Researcher: What surface does this minibinder cover on the bacterial ribosome maturation factor RimM?

The target is: MNNPPDYEHLTWIGSVLGVHGLKGELRVRPLTDTPDYYLQEKELLLETREGLKKVEIDEIQVHKDVWLLRLSGLESREQAEAFKGMRLLIPDSRLRPLSKGEVFLHRLPGCQVYDRQGQDYGVVKGGFETGANLIYEVQHQGKEYMIPDAPGVVLELDLEARRMVIDPVPGLIDDGEKKANASSKNHKG

The starting binder is: GPRRVFPPVTKKEVEKLVEEAEEKGETFKEVLMKFLAEKLRRLLAGEIEEEEGEYAPLDFIYKRQ

Predicted starting complex, target first:
Amino acid sequence: MNNPPDYEHLTWIGSVLGVHGLKGELRVRPLTDTPDYYLQEKELLLETREGLKKVEIDEIQVHKDVWLLRLSGLESREQAEAFKGMRLLIPDSRLRPLSKGEVFLHRLPGCQVYDRQGQDYGVVKGGFETGANLIYEVQHQGKEYMIPDAPGVVLELDLEARRMVIDPVPGLIDDGEKKANASSKNHKG
Amino acid sequence: GPRRVFPPVTKKEVEKLVEEAEEKGETFKEVLMKFLAEKLRRLLAGEIEEEEGEYAPLDFIYKRQ
Repeated sequence: MNNPPDYEHLTWIGSVLGVHGLKGELRVRPLTDTPDYYLQEKELLLETREGLKKVEIDEIQVHKDVWLLRLSGLESREQAEAFKGMRLLIPDSRLRPLSKGEVFLHRLPGCQVYDRQGQDYGVVKGGFETGANLIYEVQHQGKEYMIPDAPGVVLELDLEARRMVIDPVPGLIDDGEKKANASSKNHKG
Repeated sequence: GPRRVFPPVTKKEVEKLVEEAEEKGETFKEVLMKFLAEKLRRLLAGEIEEEEGEYAPLDFIYKRQ
């Protein structure tokens, strides 16, 4: 059962910028926080106009802020020119393993939010940092809520299932109206 | 201090950001973070709406706590 790879299980890790030199090396823009982690990869997927193609890697080097990539069977500049603009993908199972407490940023939008009882609290739309932690912006029934990424508030985060479980402590959901009314217009100390 | 923001990003947006990074001589992460901050600001201000499209799965990490 050899289905084409599902994009939900692949990560776009590089973009082919062009050709380097005369021997068919590719200049590739890394789309990762950890480009050095992938220097030992021997196989990646290439997204072409005809679909995904497995490519075997002879060598990857970091040169300034790009990868220089030598693919098996690619030996001339002319052959390599056809690869410009193509996407390099890797299965999620071969990404740098996440340490405890690490999450991929792109996996956060779209997470469904529930409490411990299974009550629906909406969908993560984005977020921002406050210096100490991330604040999730969650939309539910046309209203937006701010949910801090704090241990007592975000109880579970399952990026495979795209599910977040929160403890909606008193004031968490209803604070939006209070914060809007408490803008400094009428503050008397 | 300045806040970082991130909404989802589409594959077409990533393609444009790769080009921008090349043109400006900046890292992809630099152009991406600027773009995401502005995109979120515009979404919240109602200047743009979320597009339907295929979102880009990228390897960028936030360390919780």

Modeller: Its helices cover RimM's Trp12, Arg29 and Leu31, while its strands pair with the target backbone at Val103, Gly127 and Glu129, beside a hydrophobic patch around Leu105. All structures and outcomes here are computed predictions, not measurements.

Researcher: What comes of changing the binder's phenylalanine 6 to valine and glutamine 65 to methionine?

Modeller: The candidate ranks worse than the start. Phe6 nestles against RimM's Leu105, Leu108 and Pro109, while Gln65 only grazes the target. Valine may underfill that patch, but no reliable pose emerges, and the replacements aren't separated.

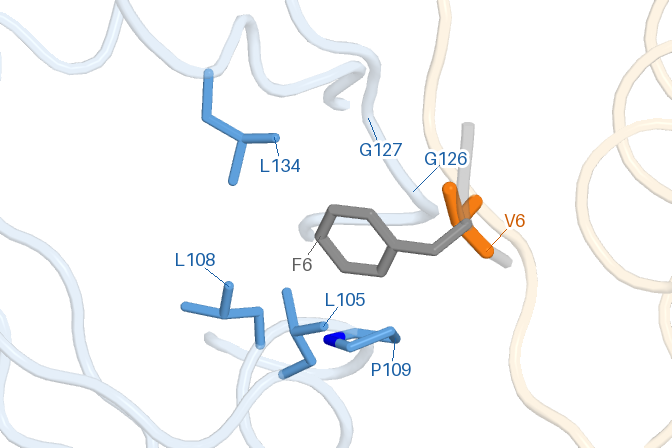
Phenylalanine 6 (gray) to valine (orange), overlaid on the earlier pose, with target Leu105, Leu108 and Pro109 in blue. Throughout, dashed lines are the polar contacts of just the one model drawn; the discussion ignores those that don't recur across predictions.

Researcher: And isoleucine 61 to lysine?

Modeller: It is predicted to destabilize the complex. Ile61 lies against RimM's Leu98, Glu102 and Phe104. Lysine's placement is uncertain, but its charge probably suits this largely greasy site poorly.

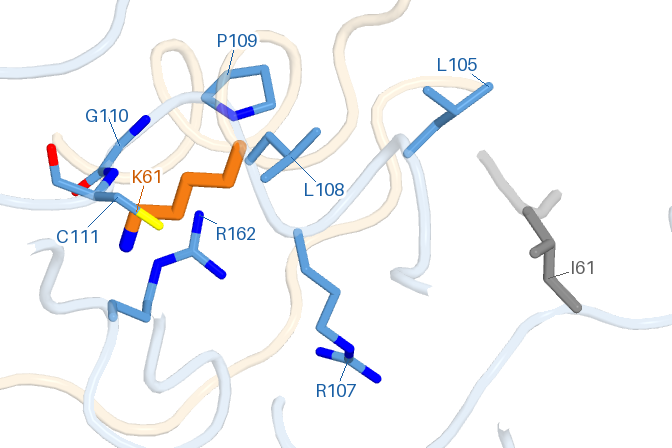
Isoleucine 61 to lysine, overlaid on the earlier pose, with target Leu105, Arg107 and Leu108.

Researcher: Glutamate 15 to methionine, with tyrosine 62 to glutamine?

Modeller: Together they are computed to be unfavorable. Glu15 forms a salt bridge with RimM's Arg87, and Tyr62 contacts its Val103, Leu105 and Leu134. Losing either charge or ring could matter; the new contacts are unresolved.

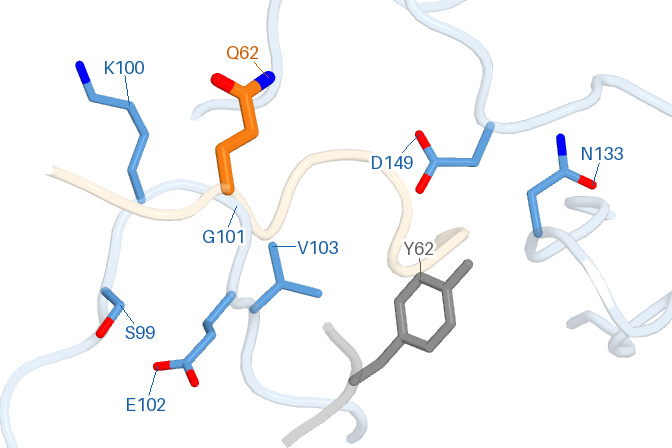
Tyrosine 62 to glutamine, overlaid on the earlier pose, with target Glu102, Val103 and Asn133.

Researcher: What about leucine 58 to valine?

Modeller: That ranks worse. Leu58 rests on RimM's Leu31, which the shorter valine may not reach, though there is no dependable structure to check.

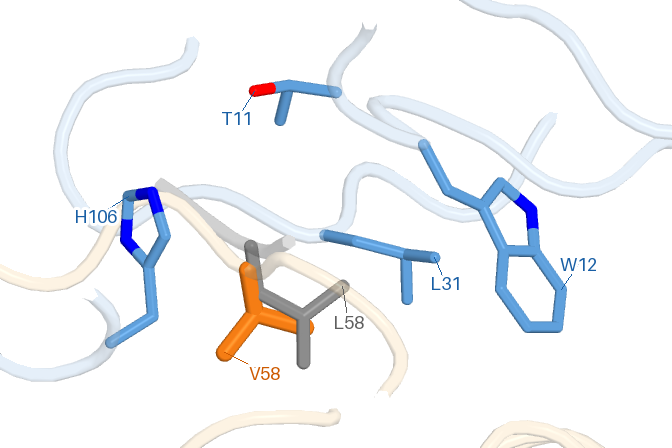
Leucine 58 to valine, with target Trp12, Leu31 and His106.

Researcher: Valine 18 to alanine, plus leucine 44 to valine?

Modeller: The pair is predicted to destabilize the complex. Val18 meets RimM's Ser15 and Arg29, while Leu44 skims its Glu137 and Glu144. Trimming them may cost packing, but the resulting arrangement is uncertain.

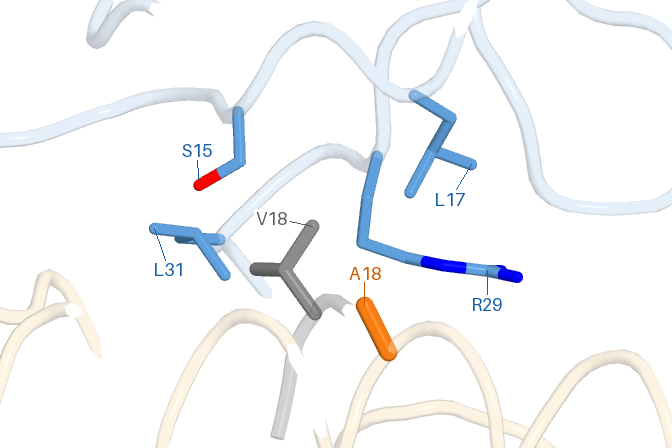
Valine 18 to alanine, with target Ser15, Leu17 and Arg29.

Researcher: How does aspartate 59 to proline fare?

Modeller: It ranks better and becomes the running best. In this binder loop, aspartate hydrogen-bonds to RimM's Thr32 and Tyr38. Proline gives up those bonds, keeps the packing against target Thr32, Leu95 and Phe104, and adds Thr11. Binder Pro57 loses its hold on target Thr11 and Trp12, while binder Leu40 and Ile61 gain target Phe128 and Arg96, respectively. A rigid, uncharged ring plausibly suits this partly hydrophobic site.

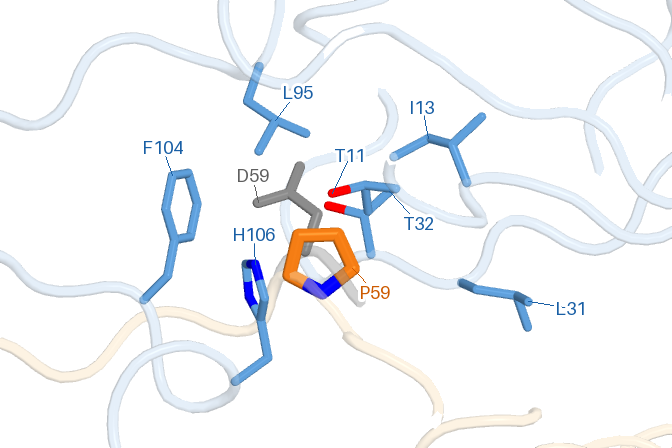
Aspartate 59 to proline, with target Thr11, Thr32, Leu95 and Phe104.

Researcher: With Pro59 carried forward, what about glycine 53 to aspartate?

Modeller: It is computed to be strongly unfavorable. Gly53 has no lasting target contact and the candidate has no trustworthy pose, so contacts don't explain it. The loop may need glycine's backbone freedom.

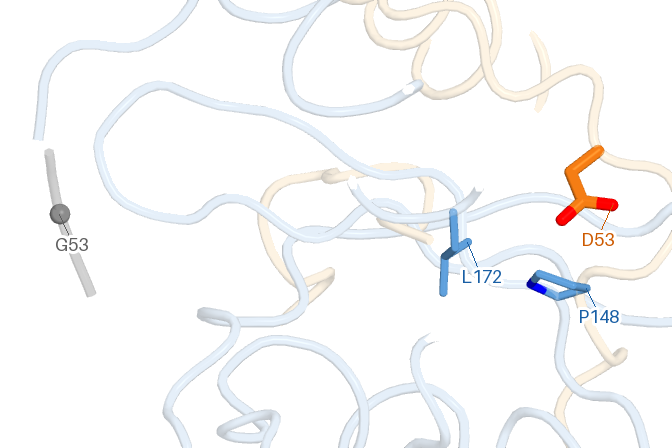
Glycine 53 to aspartate, overlaid on the earlier pose, with target Pro148 and Leu172.

Researcher: And glycine 53 to aspartate together with tyrosine 62 to phenylalanine?

Modeller: This ranks far worse than the running best. Phenylalanine lacks the hydroxyl that initially bonds to the backbone of RimM's Leu134, and its placement is unclear. But Asp53 alone causes a large drop, so this says little about Phe62.

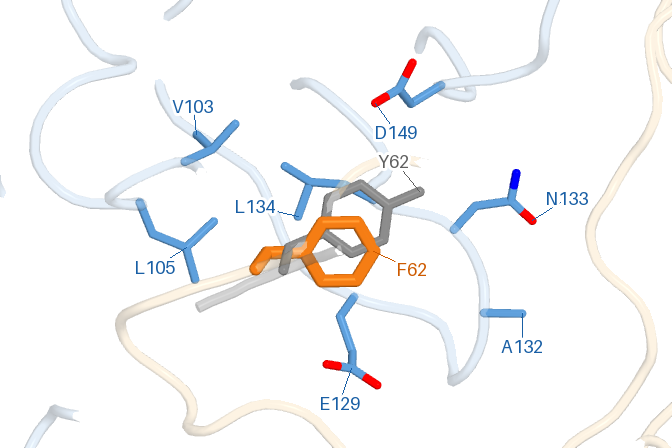
Tyrosine 62 to phenylalanine, with target Val103, Leu105 and Leu134.

Researcher: Isoleucine 61 to asparagine?

Modeller: That is predicted to destabilize the complex greatly. Isoleucine now touches RimM's Arg96, Leu98, Glu102 and Phe104; asparagine cannot be placed reliably. With lysine also losing, this strand position seems to need a nonpolar side chain.

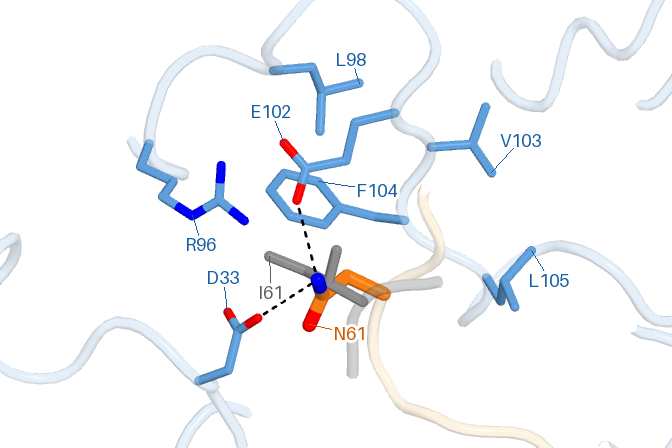
Isoleucine 61 to asparagine, with target Arg96, Leu98 and Phe104.

Researcher: What of phenylalanine 28 to leucine and lysine 63 to phenylalanine?

Modeller: They rank far worse. Phe28, on the second helix, covers RimM's Arg29 and Leu31, and Lys63 lies against its Glu102. Losing a ring beside arginine or a positive charge beside glutamate could hurt, but the new geometry is unsettled.

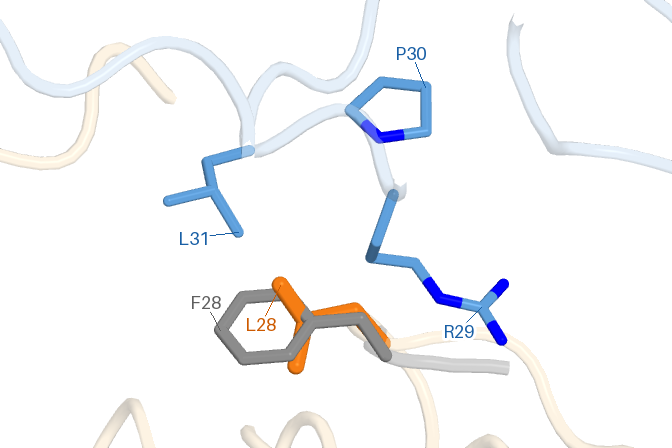
Phenylalanine 28 to leucine, with target Arg29, Pro30 and Leu31.

Researcher: Glutamate 49 to alanine, with arginine 64 to proline?

Modeller: The combination is computed to be highly unfavorable. Glu49 makes no persistent contact, but Arg64 forms a salt bridge with RimM's Asp149 and a backbone hydrogen bond with its Gly101. Proline lacks both the charge and a backbone amide hydrogen, a possible cause, though no credible pose confirms it.

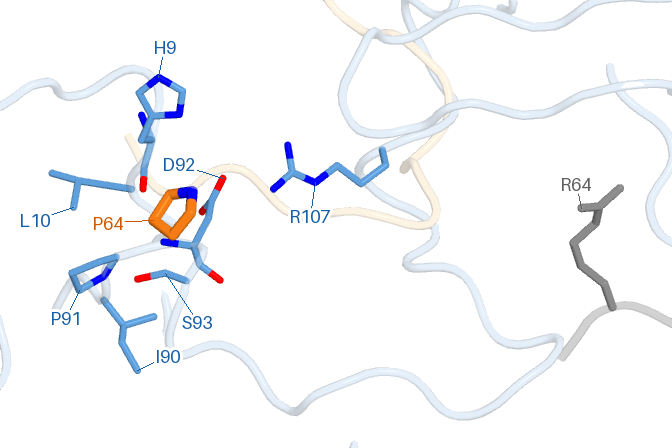
Arginine 64 to proline, overlaid on the earlier pose, with target His9, Leu10 and Asp92.

Researcher: How about arginine 3 to lysine and proline 7 to glycine?

Modeller: They are predicted to stabilize the complex greatly, and both join the running best. Arg3 only brushes RimM's Glu129 and Thr130, whereas Lys3 makes a backbone hydrogen bond with that glutamate. Position 7 touches the target lightly before and after. Removing proline may let the intervening strand settle, but neither replacement can be credited alone.

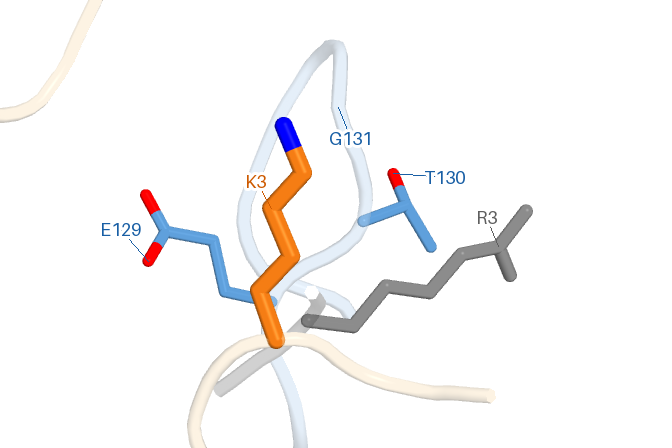
Arginine 3 to lysine, with target Glu129, Thr130 and Gly131.

Researcher: Proline 59 to asparagine, plus arginine 64 to histidine?

Modeller: That candidate ranks worse. Asn59 loses packing against RimM's Thr32. His64 keeps the backbone bond to target Gly101 but loses the Asp149 salt bridge and the contacts with Val103 and Leu157. New contacts from binder Lys29 and Leu58 apparently don't compensate.

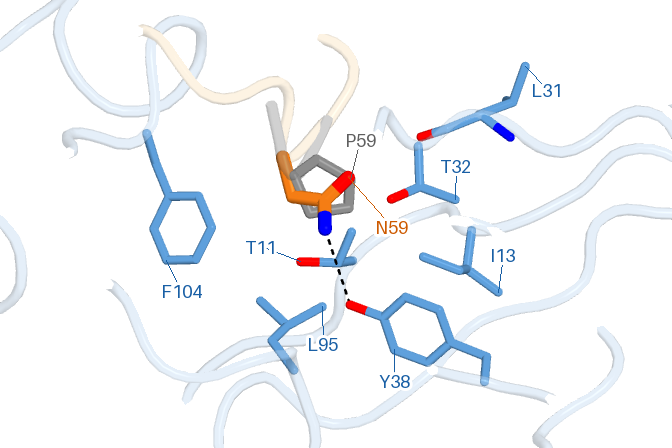
Proline 59 to asparagine, with target Thr11, Thr32, Leu95 and Phe104.

Researcher: And arginine 41 to asparagine with glutamate 50 to glycine?

Modeller: These are computed to be very unfavorable. Position 41 has no stable target contact either way. Gly50 drops the salt bridge to RimM's Lys125, and binder Arg4 loses its backbone bond to target Glu129. Those losses may contribute, as may asparagine's poor fit in a helix.

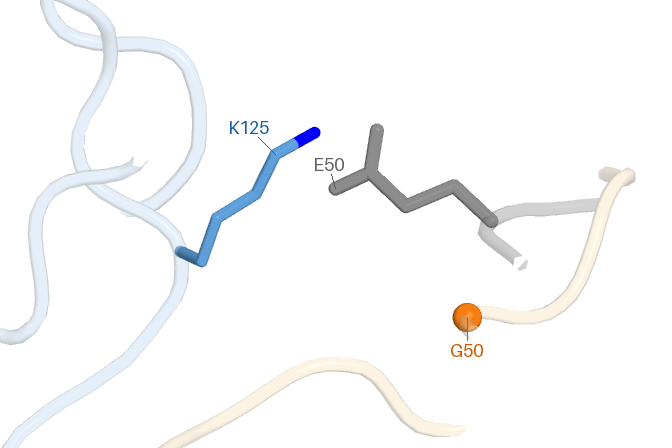
Glutamate 50 to glycine, with target Lys125.

Researcher: Glutamate 15 to tyrosine, with arginine 41 to phenylalanine?

Modeller: The pair is predicted to destabilize the complex. Tyr15 trades the salt bridge with RimM's Arg87 for packing against its Trp12 and a hydrogen bond to its Gly85 backbone. Phe41 finds no steady partner. Binder Arg4 gains a salt bridge to target Glu137 but loses its backbone bond to Glu129. The original pairings may be worth more.

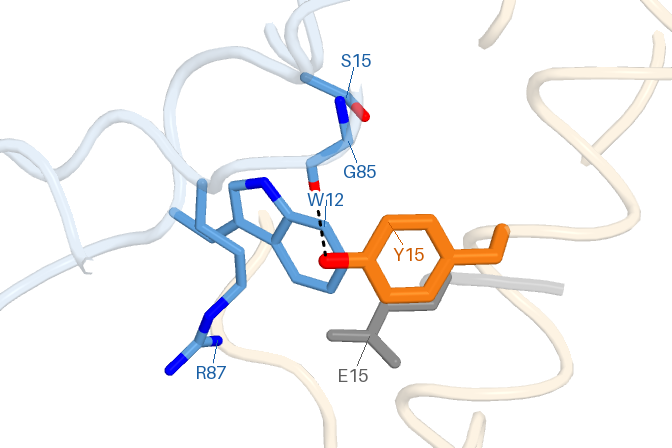
Glutamate 15 to tyrosine, with target Trp12, Gly85 and Arg87.

Researcher: What about glycine 7 to alanine and tyrosine 62 to phenylalanine?

Modeller: This ranks better, and both are kept. Ala7 adds a light touch on RimM's Leu105. Phe62 retains the backbone bond to target Val103 and packing against Leu105, Glu129 and Leu134, though it no longer packs against Val103. These small shifts don't clearly explain the gain; alanine may steady the backbone, and the hydroxyl seems dispensable.

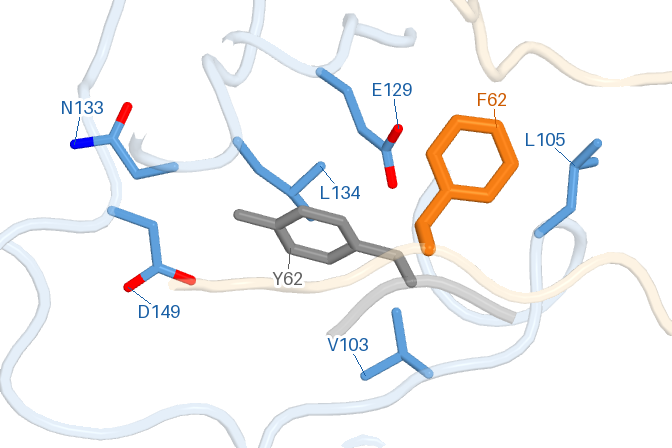
Tyrosine 62 to phenylalanine, with target Val103, Leu105, Glu129 and Leu134.

Researcher: Which design is best overall?

Modeller: That last candidate, which ranks far better than the start and carries Lys3, Ala7, Pro59 and Phe62.

Its sequence is: GPKRVFAPVTKKEVEKLVEEAEEKGETFKEVLMKFLAEKLRRLLAGEIEEEEGEYAPLPFIFKRQ

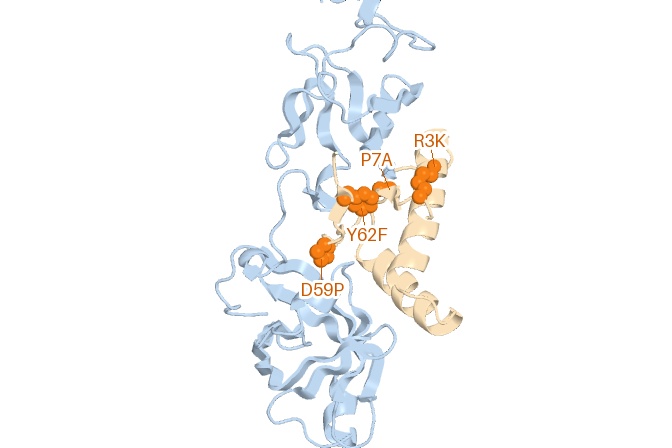
The final complex, with RimM pale blue, the binder pale orange and side chains that differ from the start as orange spheres.

Researcher: So what does this target want from a binder?

Modeller: The predictions favor backbone pairing with RimM's strands, supported by nonpolar side chains. Single replacements give the clearest evidence, favoring the binder's Leu58, Pro59 and Ile61, with glycine in the loop at 53.

Paired replacements suggest, less firmly, aromatic rings at binder positions 6 and 62 around target Leu105, and at 28 beside target Arg29 and Leu31. They also favor lysine at 3, a small residue at 7, and salt bridges from binder Glu15, Glu50 and Arg64 to target Arg87, Lys125 and Asp149, respectively.

The predictions argue against shrinking the hydrophobic contacts, removing those charge pairs, or placing aspartate at 53 or a polar side chain at 61.